Reshaping a nanobody against a BIG2 domain-containing protein

An arginine, set beside a lysine in a loop, is the most distinctive residue of the site considered here, on the BIG2 domain-containing protein of an Actinomycetes bacterium. The site also takes in a second basic loop and strands bearing threonines and aliphatic side chains.

The target sequence: MVEGRTIKAVTATGTCNLEVRTGTSVGYYPFYLGQGTQVVKQKIKKVKRGKPTSLTLKSNFGETIVYQSTSKRICTLVDNTLIGLTPGRCTITATAIGTDNYKEYKAKLGILITK

The starting nanobody (VHH): QVQLVESGGGPVEAGGSLRLSCAASGRTFGIVLFAWFRQAPGKEREFLSVLLWDDNLTSIADSVKGRFTMSRDPAKITVYLQMNGLKPEDTAVYYCAALSLDRDYSSPSAQTFDDWGQGTQVTVSS

A model of the two together, with the target as the first chain:
Amino acid sequence: MVEGRTIKAVTATGTCNLEVRTGTSVGYYPFYLGQGTQVVKQKIKKVKRGKPTSLTLKSNFGETIVYQSTSKRICTLVDNTLIGLTPGRCTITATAIGTDNYKEYKAKLGILITK
Amino acid sequence: QVQLVESGGGPVEAGGSLRLSCAASGRTFGIVLFAWFRQAPGKEREFLSVLLWDDNLTSIADSVKGRFTMSRDPAKITVYLQMNGLKPEDTAVYYCAALSLDRDYSSPSAQTFDDWGQGTQVTVSS
């Protein structure tokens, strides 16, 4: 019976051997570390024109999310602050770098700019 | 090109007021909005307010709503930030920025404001 213990990865990926000792017995149990997936929760769907709106700044792994507008006449961004210029569909890209421990994040977002 | 010159910063005691000015010159006809930002030591740049130039529509960040207001003088092509009830945590360099739609957007930079002032220091003592 295993009492609750936390296993923390000290390397990016690969196979680790867990050594378990019970009295005079020793067991070795391999397990596999996979690359993680970055998760970004961004729930904003509508923004009033001229109302500054903060988008999610960091992923679940703490990587800064870079936003770019692909609809420059509809909306603009400074850092993670969205400003609607003209009513319409604001399209933006959101990216965060990856590491050995987790994959890069890429997403396309659509936000409605209202009058 | 557009040049932005901020003024009105300086030392002020807590609870006091300051009015910052940002005068624009040069090719100003294309400007569609102005904004105010600040950056305190050791912190990331913080958005404060925006003014959409053509219809004088303003918005203020929630963190300073009720204390800060933004306005303009269209004859001088100048925007203002009125700051009331100042606190020590308002100590920062304050920046004015402008966005123009007649600029070339082929540059590799992120979608940001085209023109920035050099900043004005506001220091709030207790």

Residues are numbered sequentially along each chain, without an antibody scheme. All structures and binding changes came from a computational model judging predicted interfaces, and none was measured. Each candidate was built on the baseline, the best design up to that point, and compared with it. The starting nanobody could not be placed on the target with confidence.

The first candidate, Val50Glu in the binder's CDR2, was predicted to destabilize the complex. It put a carboxylate where a small hydrophobic side chain had been. Neither version had a reliable position on the target, so no contact could explain the loss, and the swap was dropped.

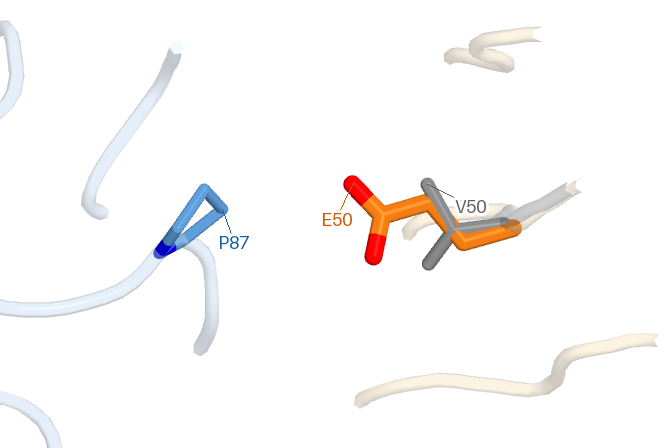
Val50Glu near target Pro87, with the old binder laid onto the new pose, the old side chain in gray, the new one in orange and the target in blue. Each close-up shows one of several predicted models, with close polar atoms joined by dashes; the text follows the consensus of the predictions, so the two can differ.

With Val50Met, predicted affinity was essentially unchanged. Methionine kept the position hydrophobic while adding length and flexibility, but the binding mode remained uncertain. Valine stayed in the baseline.

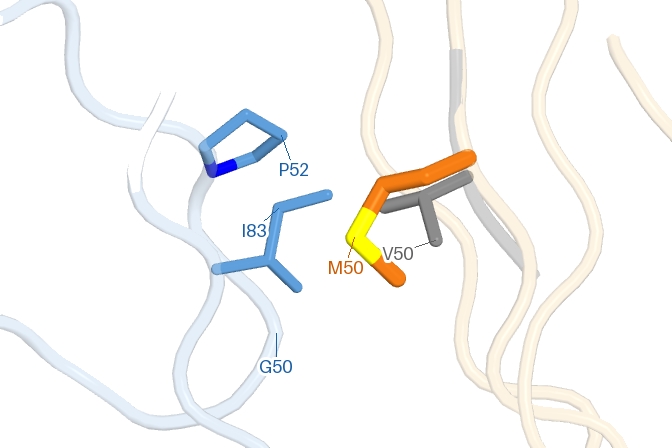
Val50Met with target Gly50, Pro52 and Ile83.

Leu99Glu, in CDR3, was expected to be a weaker binder. It traded an aliphatic side chain for an acid, which is generally costly to bury. Without a dependable pose before or after, there was no telling whether burial was the trouble, and leucine was retained.

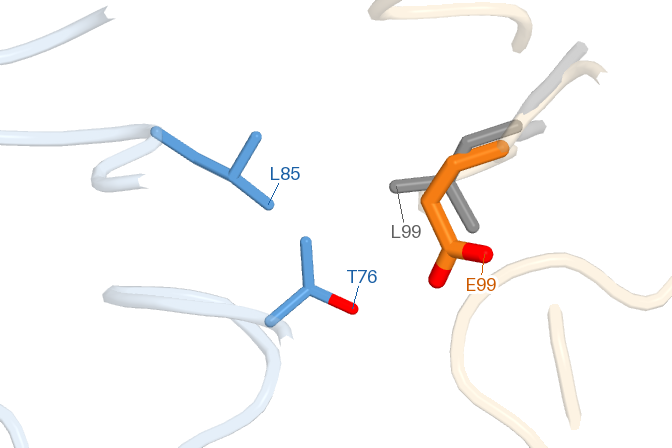
Leu99Glu with target Thr76 and Leu85.

The CDR2 pair Asp55Gln + Ser59Val lowered predicted affinity. One swap removed a negative charge and the other replaced a hydroxyl with a branched hydrocarbon. The nanobody's placement was still unresolved and the loss could not be assigned to either, so both were discarded.

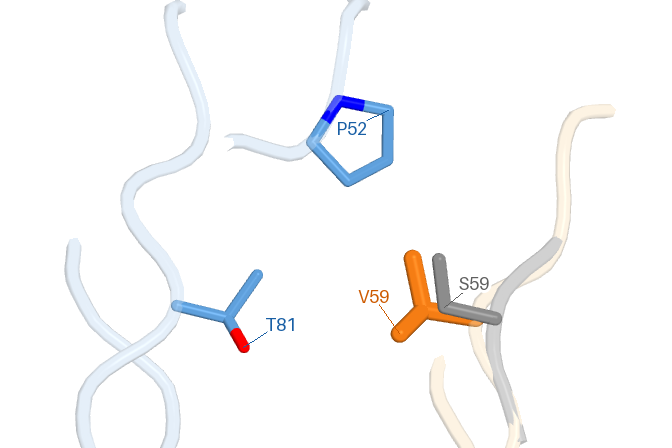
Ser59Val with target Pro52 and Thr81, the old binder laid onto the new pose.

Asp55Asn + Phe113Tyr was predicted to bind about as tightly as the baseline. In this model the binder's Asn55, in CDR2, only grazed target Arg49, while Tyr113 in CDR3 found no consistent partner. Neither new side chain appeared to add much to an interface, and the starting sequence remained the baseline.

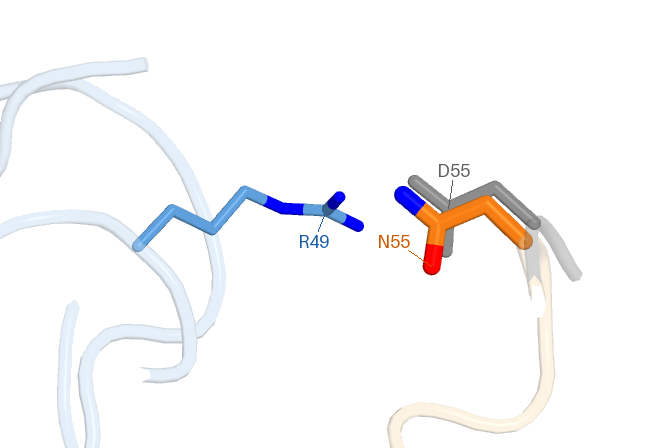
Asp55Asn with target Arg49.

For Val50Tyr + Asp55Trp + Gln111Tyr, predicted affinity fell. Aromatic rings can bury a good deal of surface when they find a complementary patch, but adding them to CDR2 and CDR3 produced no well-defined complex. There were no trustworthy contacts to explain the decline, and the candidate was set aside.

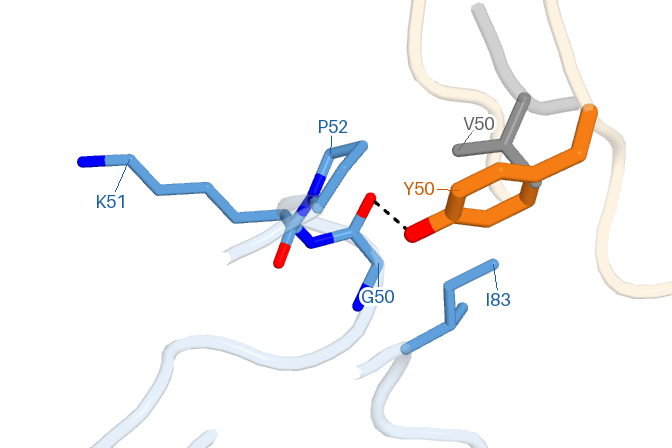
Val50Tyr with target Gly50, Lys51, Pro52 and Ile83.

Tyr105Asp + Ser109Asn, both in CDR3, was predicted to stabilize the complex greatly. The nanobody now took up a defined position. Its Asp105 made a hydrogen bond through the backbone to target Arg73. Its Asn109 rested against target Thr70 and hydrogen-bonded to the main chain of Ser71 and Lys72, as well as to the Lys72 side chain.

An acid plausibly suited this basic loop, although Asp105 formed no salt bridge, and an amide can both give and accept hydrogen bonds. Because the swaps arrived together, neither could take the credit alone. Both went into the new baseline.

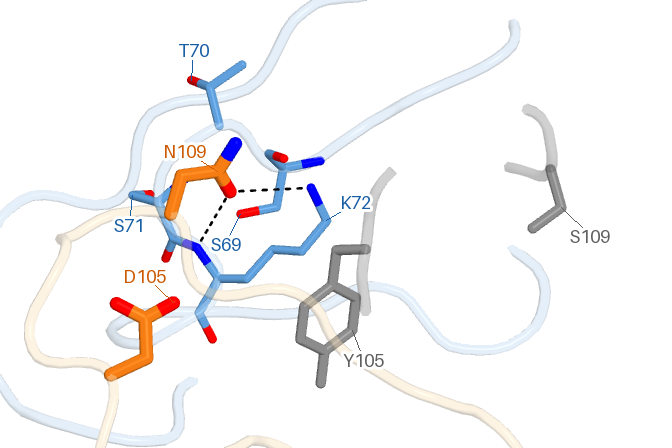
Ser109Asn and Tyr105Asp with target Ser69, Thr70, Ser71 and Lys72, the old binder laid onto the new pose.

Leu52Tyr, in CDR2, left predicted affinity about where it was. Leucine had lain against target Arg49 and Gly50. Tyrosine contacted Arg49 and Leu85 and hydrogen-bonded to the backbone of Arg49 and Gly84.

The surroundings shifted too. Binder Leu33 and Val50 left target Ile83 for Leu85 and Pro52 respectively, binder Leu99 reached Leu85, and framework Phe37 parted from target Asp79. Gains and losses may have cancelled, and the swap was not adopted here.

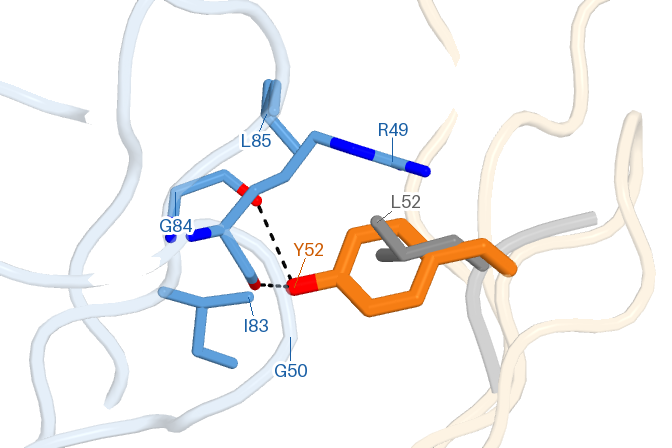
Leu52Tyr with target Arg49, Gly50, Ile83, Gly84 and Leu85.

Ser106Thr made no appreciable difference to predicted binding. Serine and threonine at this CDR3 position both just brushed target Arg73, so the added methyl group apparently had little to engage. The baseline stood.

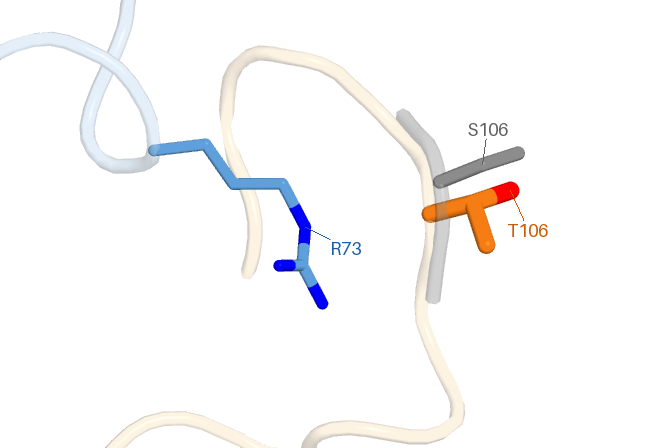
Ser106Thr with target Arg73.

Leu52Ile + Leu101Asn was predicted to bind far more weakly. In CDR2, Ile52 kept only glancing contact with target Arg49, Gly50 and Gly84, losing the packing that leucine had provided. In CDR3, Leu101 had skimmed target Lys72, Arg73 and Leu85, whereas Asn101 had no regular contact.

Binder Asn109 also lost its hold on target Thr70 and Lys72, although Val50 and Trp116 gained contact with target Pro52 and Val78 respectively. Loosening at both basic loops was a likely cause, but the swaps could not be separated. Neither was kept.

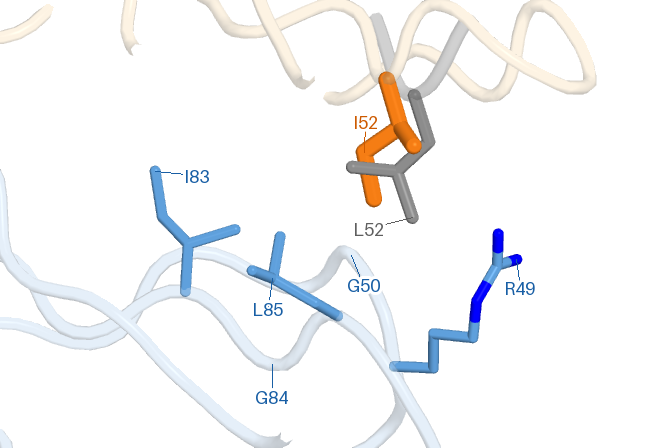
Leu52Ile with target Arg49, Gly50, Ile83, Gly84 and Leu85.

With Leu33Val, in CDR1, predicted affinity dropped sharply. Leucine had sat against target Ile83, and the shorter valine scarcely reached Leu85. Binder Phe37 lost target Asp79, and Asn109 lost its bond to the backbone of target Lys72.

The Ile83 and Asp79 contacts had also disappeared with Leu52Tyr at no net cost, so their loss was an incomplete explanation. Valine may have left a hydrophobic space underfilled with nothing to compensate. The baseline kept leucine.

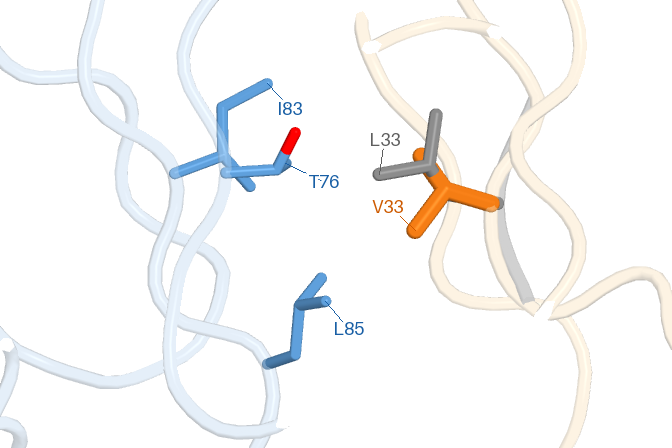
Leu33Val with target Thr76, Ile83 and Leu85.

Leu57His + Leu101Glu was expected to be a much weaker binder. In CDR2, Leu57 had leaned on target Arg49, and histidine lay against Gly50 instead. Glu101 turned a marginal contact into a salt bridge with target Arg73.

That ion pair looked attractive, but it may not have repaid the cost of stripping water from the charges, or the leucine against Arg49 may have mattered more. The double swap could not distinguish these readings and was rejected.

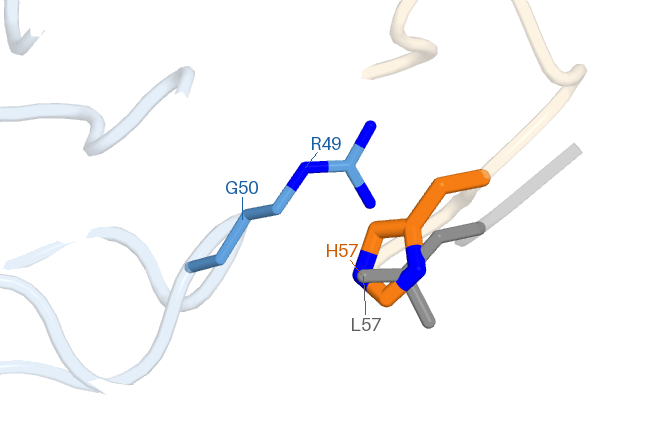
Leu57His with target Arg49 and Gly50.

Leu101Gln on its own was predicted to leave the complex about as stable as before. In place of leucine's faint contacts, glutamine hydrogen-bonded to target Arg73 and the backbone of Lys72. The position evidently tolerated a polar side chain, though the new bonds perhaps only replaced those the amide would make with water. Leu101 stayed.

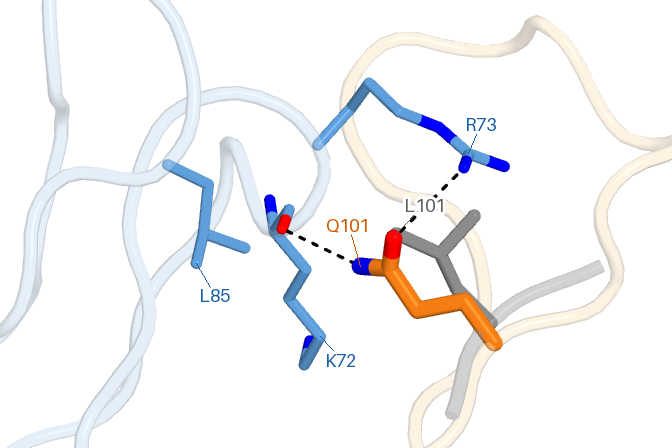
Leu101Gln with target Lys72, Arg73 and Leu85.

For Leu52Tyr + Ser106Thr + Thr112Ser, predicted affinity rose. Tyr52 again spanned target Arg49 and Leu85 and bonded to the backbone of Arg49 and Gly84. Thr106 remained at the fringe of target Arg73, and in the same CDR3 loop Ser112 only grazed target Lys72, against which threonine had packed.

Binder Val50 moved from target Ile83 to Pro52, Leu99 gained target Leu85, and framework Trp116 gained target Val78. Binder Leu33 and Phe37 lost their packing with Ile83 and Asp79. The first two swaps had each been neutral alone and Thr112Ser was not tested singly, so the gain could have come from that swap or from the combination. All three were carried forward.

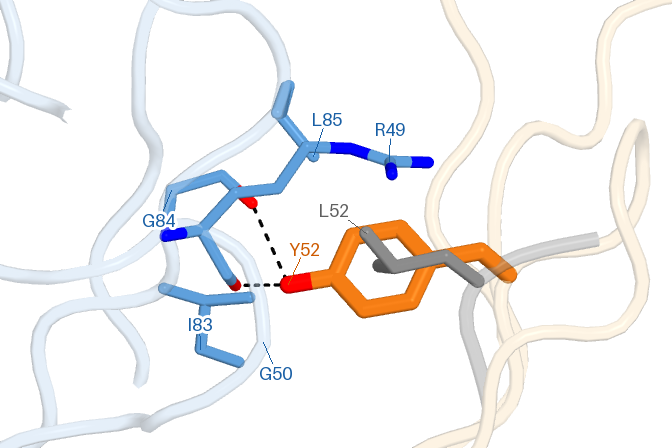
Leu52Tyr with target Arg49, Gly50, Ile83, Gly84 and Leu85.

Leu33Ile was predicted to bind more tightly. In this baseline Leu33 made only slight contact with target Ile83 and Leu85, whereas isoleucine nestled against both. Binder Ser112 also settled onto target Lys72.

Leucine and isoleucine are the same size, which pointed to shape as the difference. Valine shares isoleucine's branching but had fared badly on the earlier baseline, so the extra carbon probably mattered too. Ile33 joined the baseline.

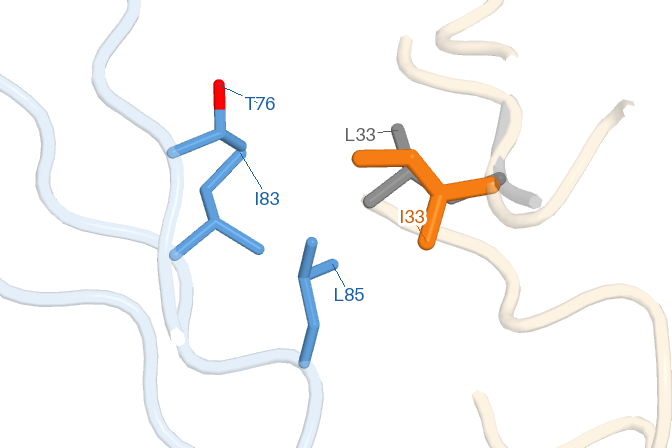
Leu33Ile with target Thr76, Ile83 and Leu85.

Tyr52His + Ser59Thr + Arg103Trp was predicted to destabilize the complex severely. His52 still lay against target Arg49 but lacked tyrosine's backbone hydrogen bonds and its reach to Leu85. Thr59 preserved serine's bond to the backbone of target Gly50 and added packing with Gly50 and Pro52. In CDR3, Trp103 was as peripheral to target Arg73 as arginine had been.

Binder Ile33 and Leu99 both lost target Leu85, and Asn109 lost its bond to target Ser71. New contacts from binder Val32 to Leu85 and Val50 to Ile83, and a salt bridge from Asp54 to Arg49, did not compensate. Removal of the tyrosine was the likeliest cause, though it was not isolated. The baseline was unchanged.

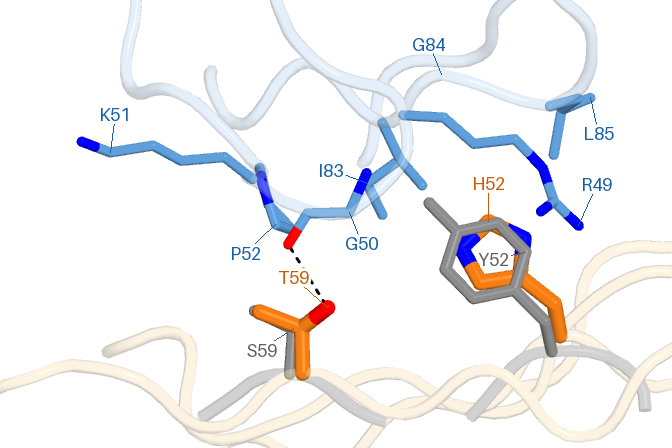
Tyr52His and Ser59Thr with target Arg49, Gly50, Pro52, Ile83, Gly84 and Leu85.

With Asp55Ile + Ser59Asp, predicted affinity decreased steeply. In the baseline, Asp55 formed a salt bridge with target Arg49, and Ser59 hydrogen-bonded to the backbone of target Gly50. After the swaps, the nanobody could no longer be placed reliably. Isoleucine cannot form an ion pair and a carboxylate cannot stand in for a hydroxyl donor, so either change could have unseated CDR2. Both were dropped.

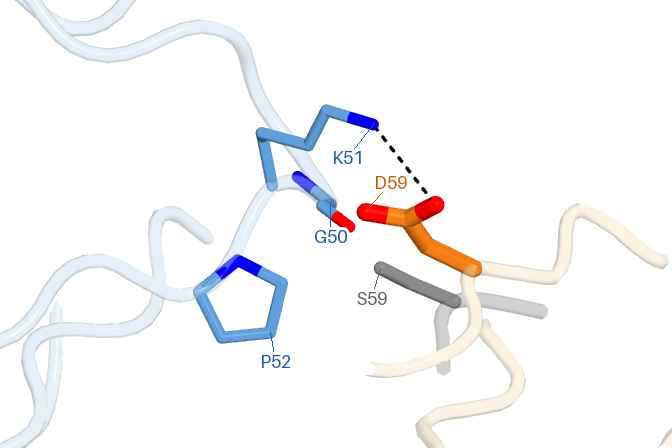
Ser59Asp with target Gly50, Lys51 and Pro52.

Asn109Gln was expected to bind about as well as the baseline. Asparagine had fitted against target Thr70 and Ser71 and hydrogen-bonded to Ser71 and Lys72, while the longer glutamine merely brushed Thr70. The contacts did not explain why this cost so little, and the result cautioned against crediting the earlier CDR3 gain to asparagine's hydrogen bonds alone. Asn109 was retained.

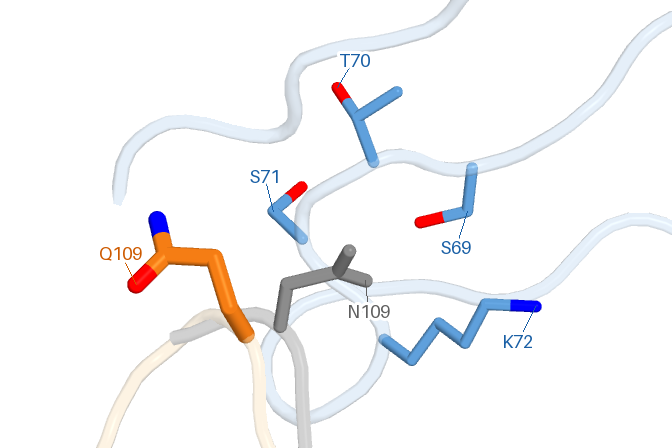
Asn109Gln with target Ser69, Thr70, Ser71 and Lys72.

The best design overall was therefore Leu33Ile + Leu52Tyr + Tyr105Asp + Ser106Thr + Ser109Asn + Thr112Ser. It had a confidently modelled interface and was predicted to bind far more tightly than the starting nanobody.

Its sequence: QVQLVESGGGPVEAGGSLRLSCAASGRTFGIVIFAWFRQAPGKEREFLSVLYWDDNLTSIADSVKGRFTMSRDPAKITVYLQMNGLKPEDTAVYYCAALSLDRDDTSPNAQSFDDWGQGTQVTVSS

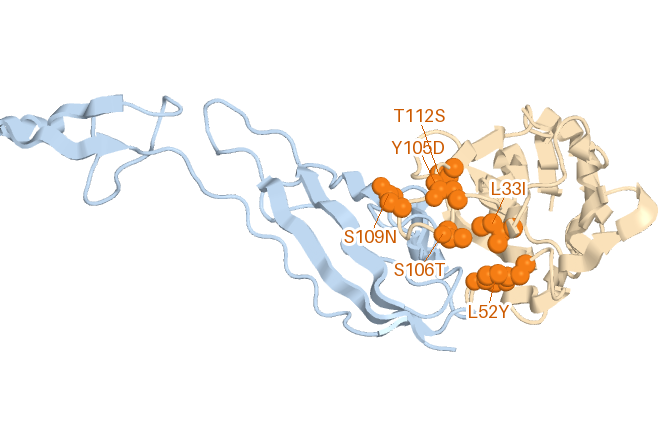
The whole final complex, with the target in pale blue, the binder in pale orange and the side chains that differ from the start as orange spheres.

Taken together, the predictions favored a binder that covered the target's hydrophobic patch and engaged both basic loops. On the patch, binder Ile33 met target Ile83 and Leu85, and Leu99 met Thr76 and Leu85. Isoleucine at position 33 was the only gain traced to a single swap. Binder Val50 and framework Phe47 covered target Pro52, while framework Phe37 and Trp116 covered target Val78, and framework Arg45 paired with target Asp79.

At the target's Arg49 loop, the favored CDR2 offered a tyrosine at 52 long enough to reach backbone groups and Leu85, an acid at 55 for the salt bridge, and a small hydroxyl side chain at 59. At target Lys72 and Arg73, CDR3 worked largely through its main chain, at Asp102, Asp105 and Pro108, with packing from Leu101, Ala110 and Ser112. Asp105 and Asn109 were favored as a pair, although glutamine was tolerated at 109, as it was at 101.

The predictions argued against shrinking binder position 33 to valine and, in the starting sequence, against glutamate at 50 or 99. They also disfavored the combinations that put isoleucine or histidine at 52, replaced Asp55 and Ser59 together, or joined His57 with Glu101. An added hydrogen bond or salt bridge did not by itself ensure higher predicted affinity, so each is best judged alongside the packing it might disturb.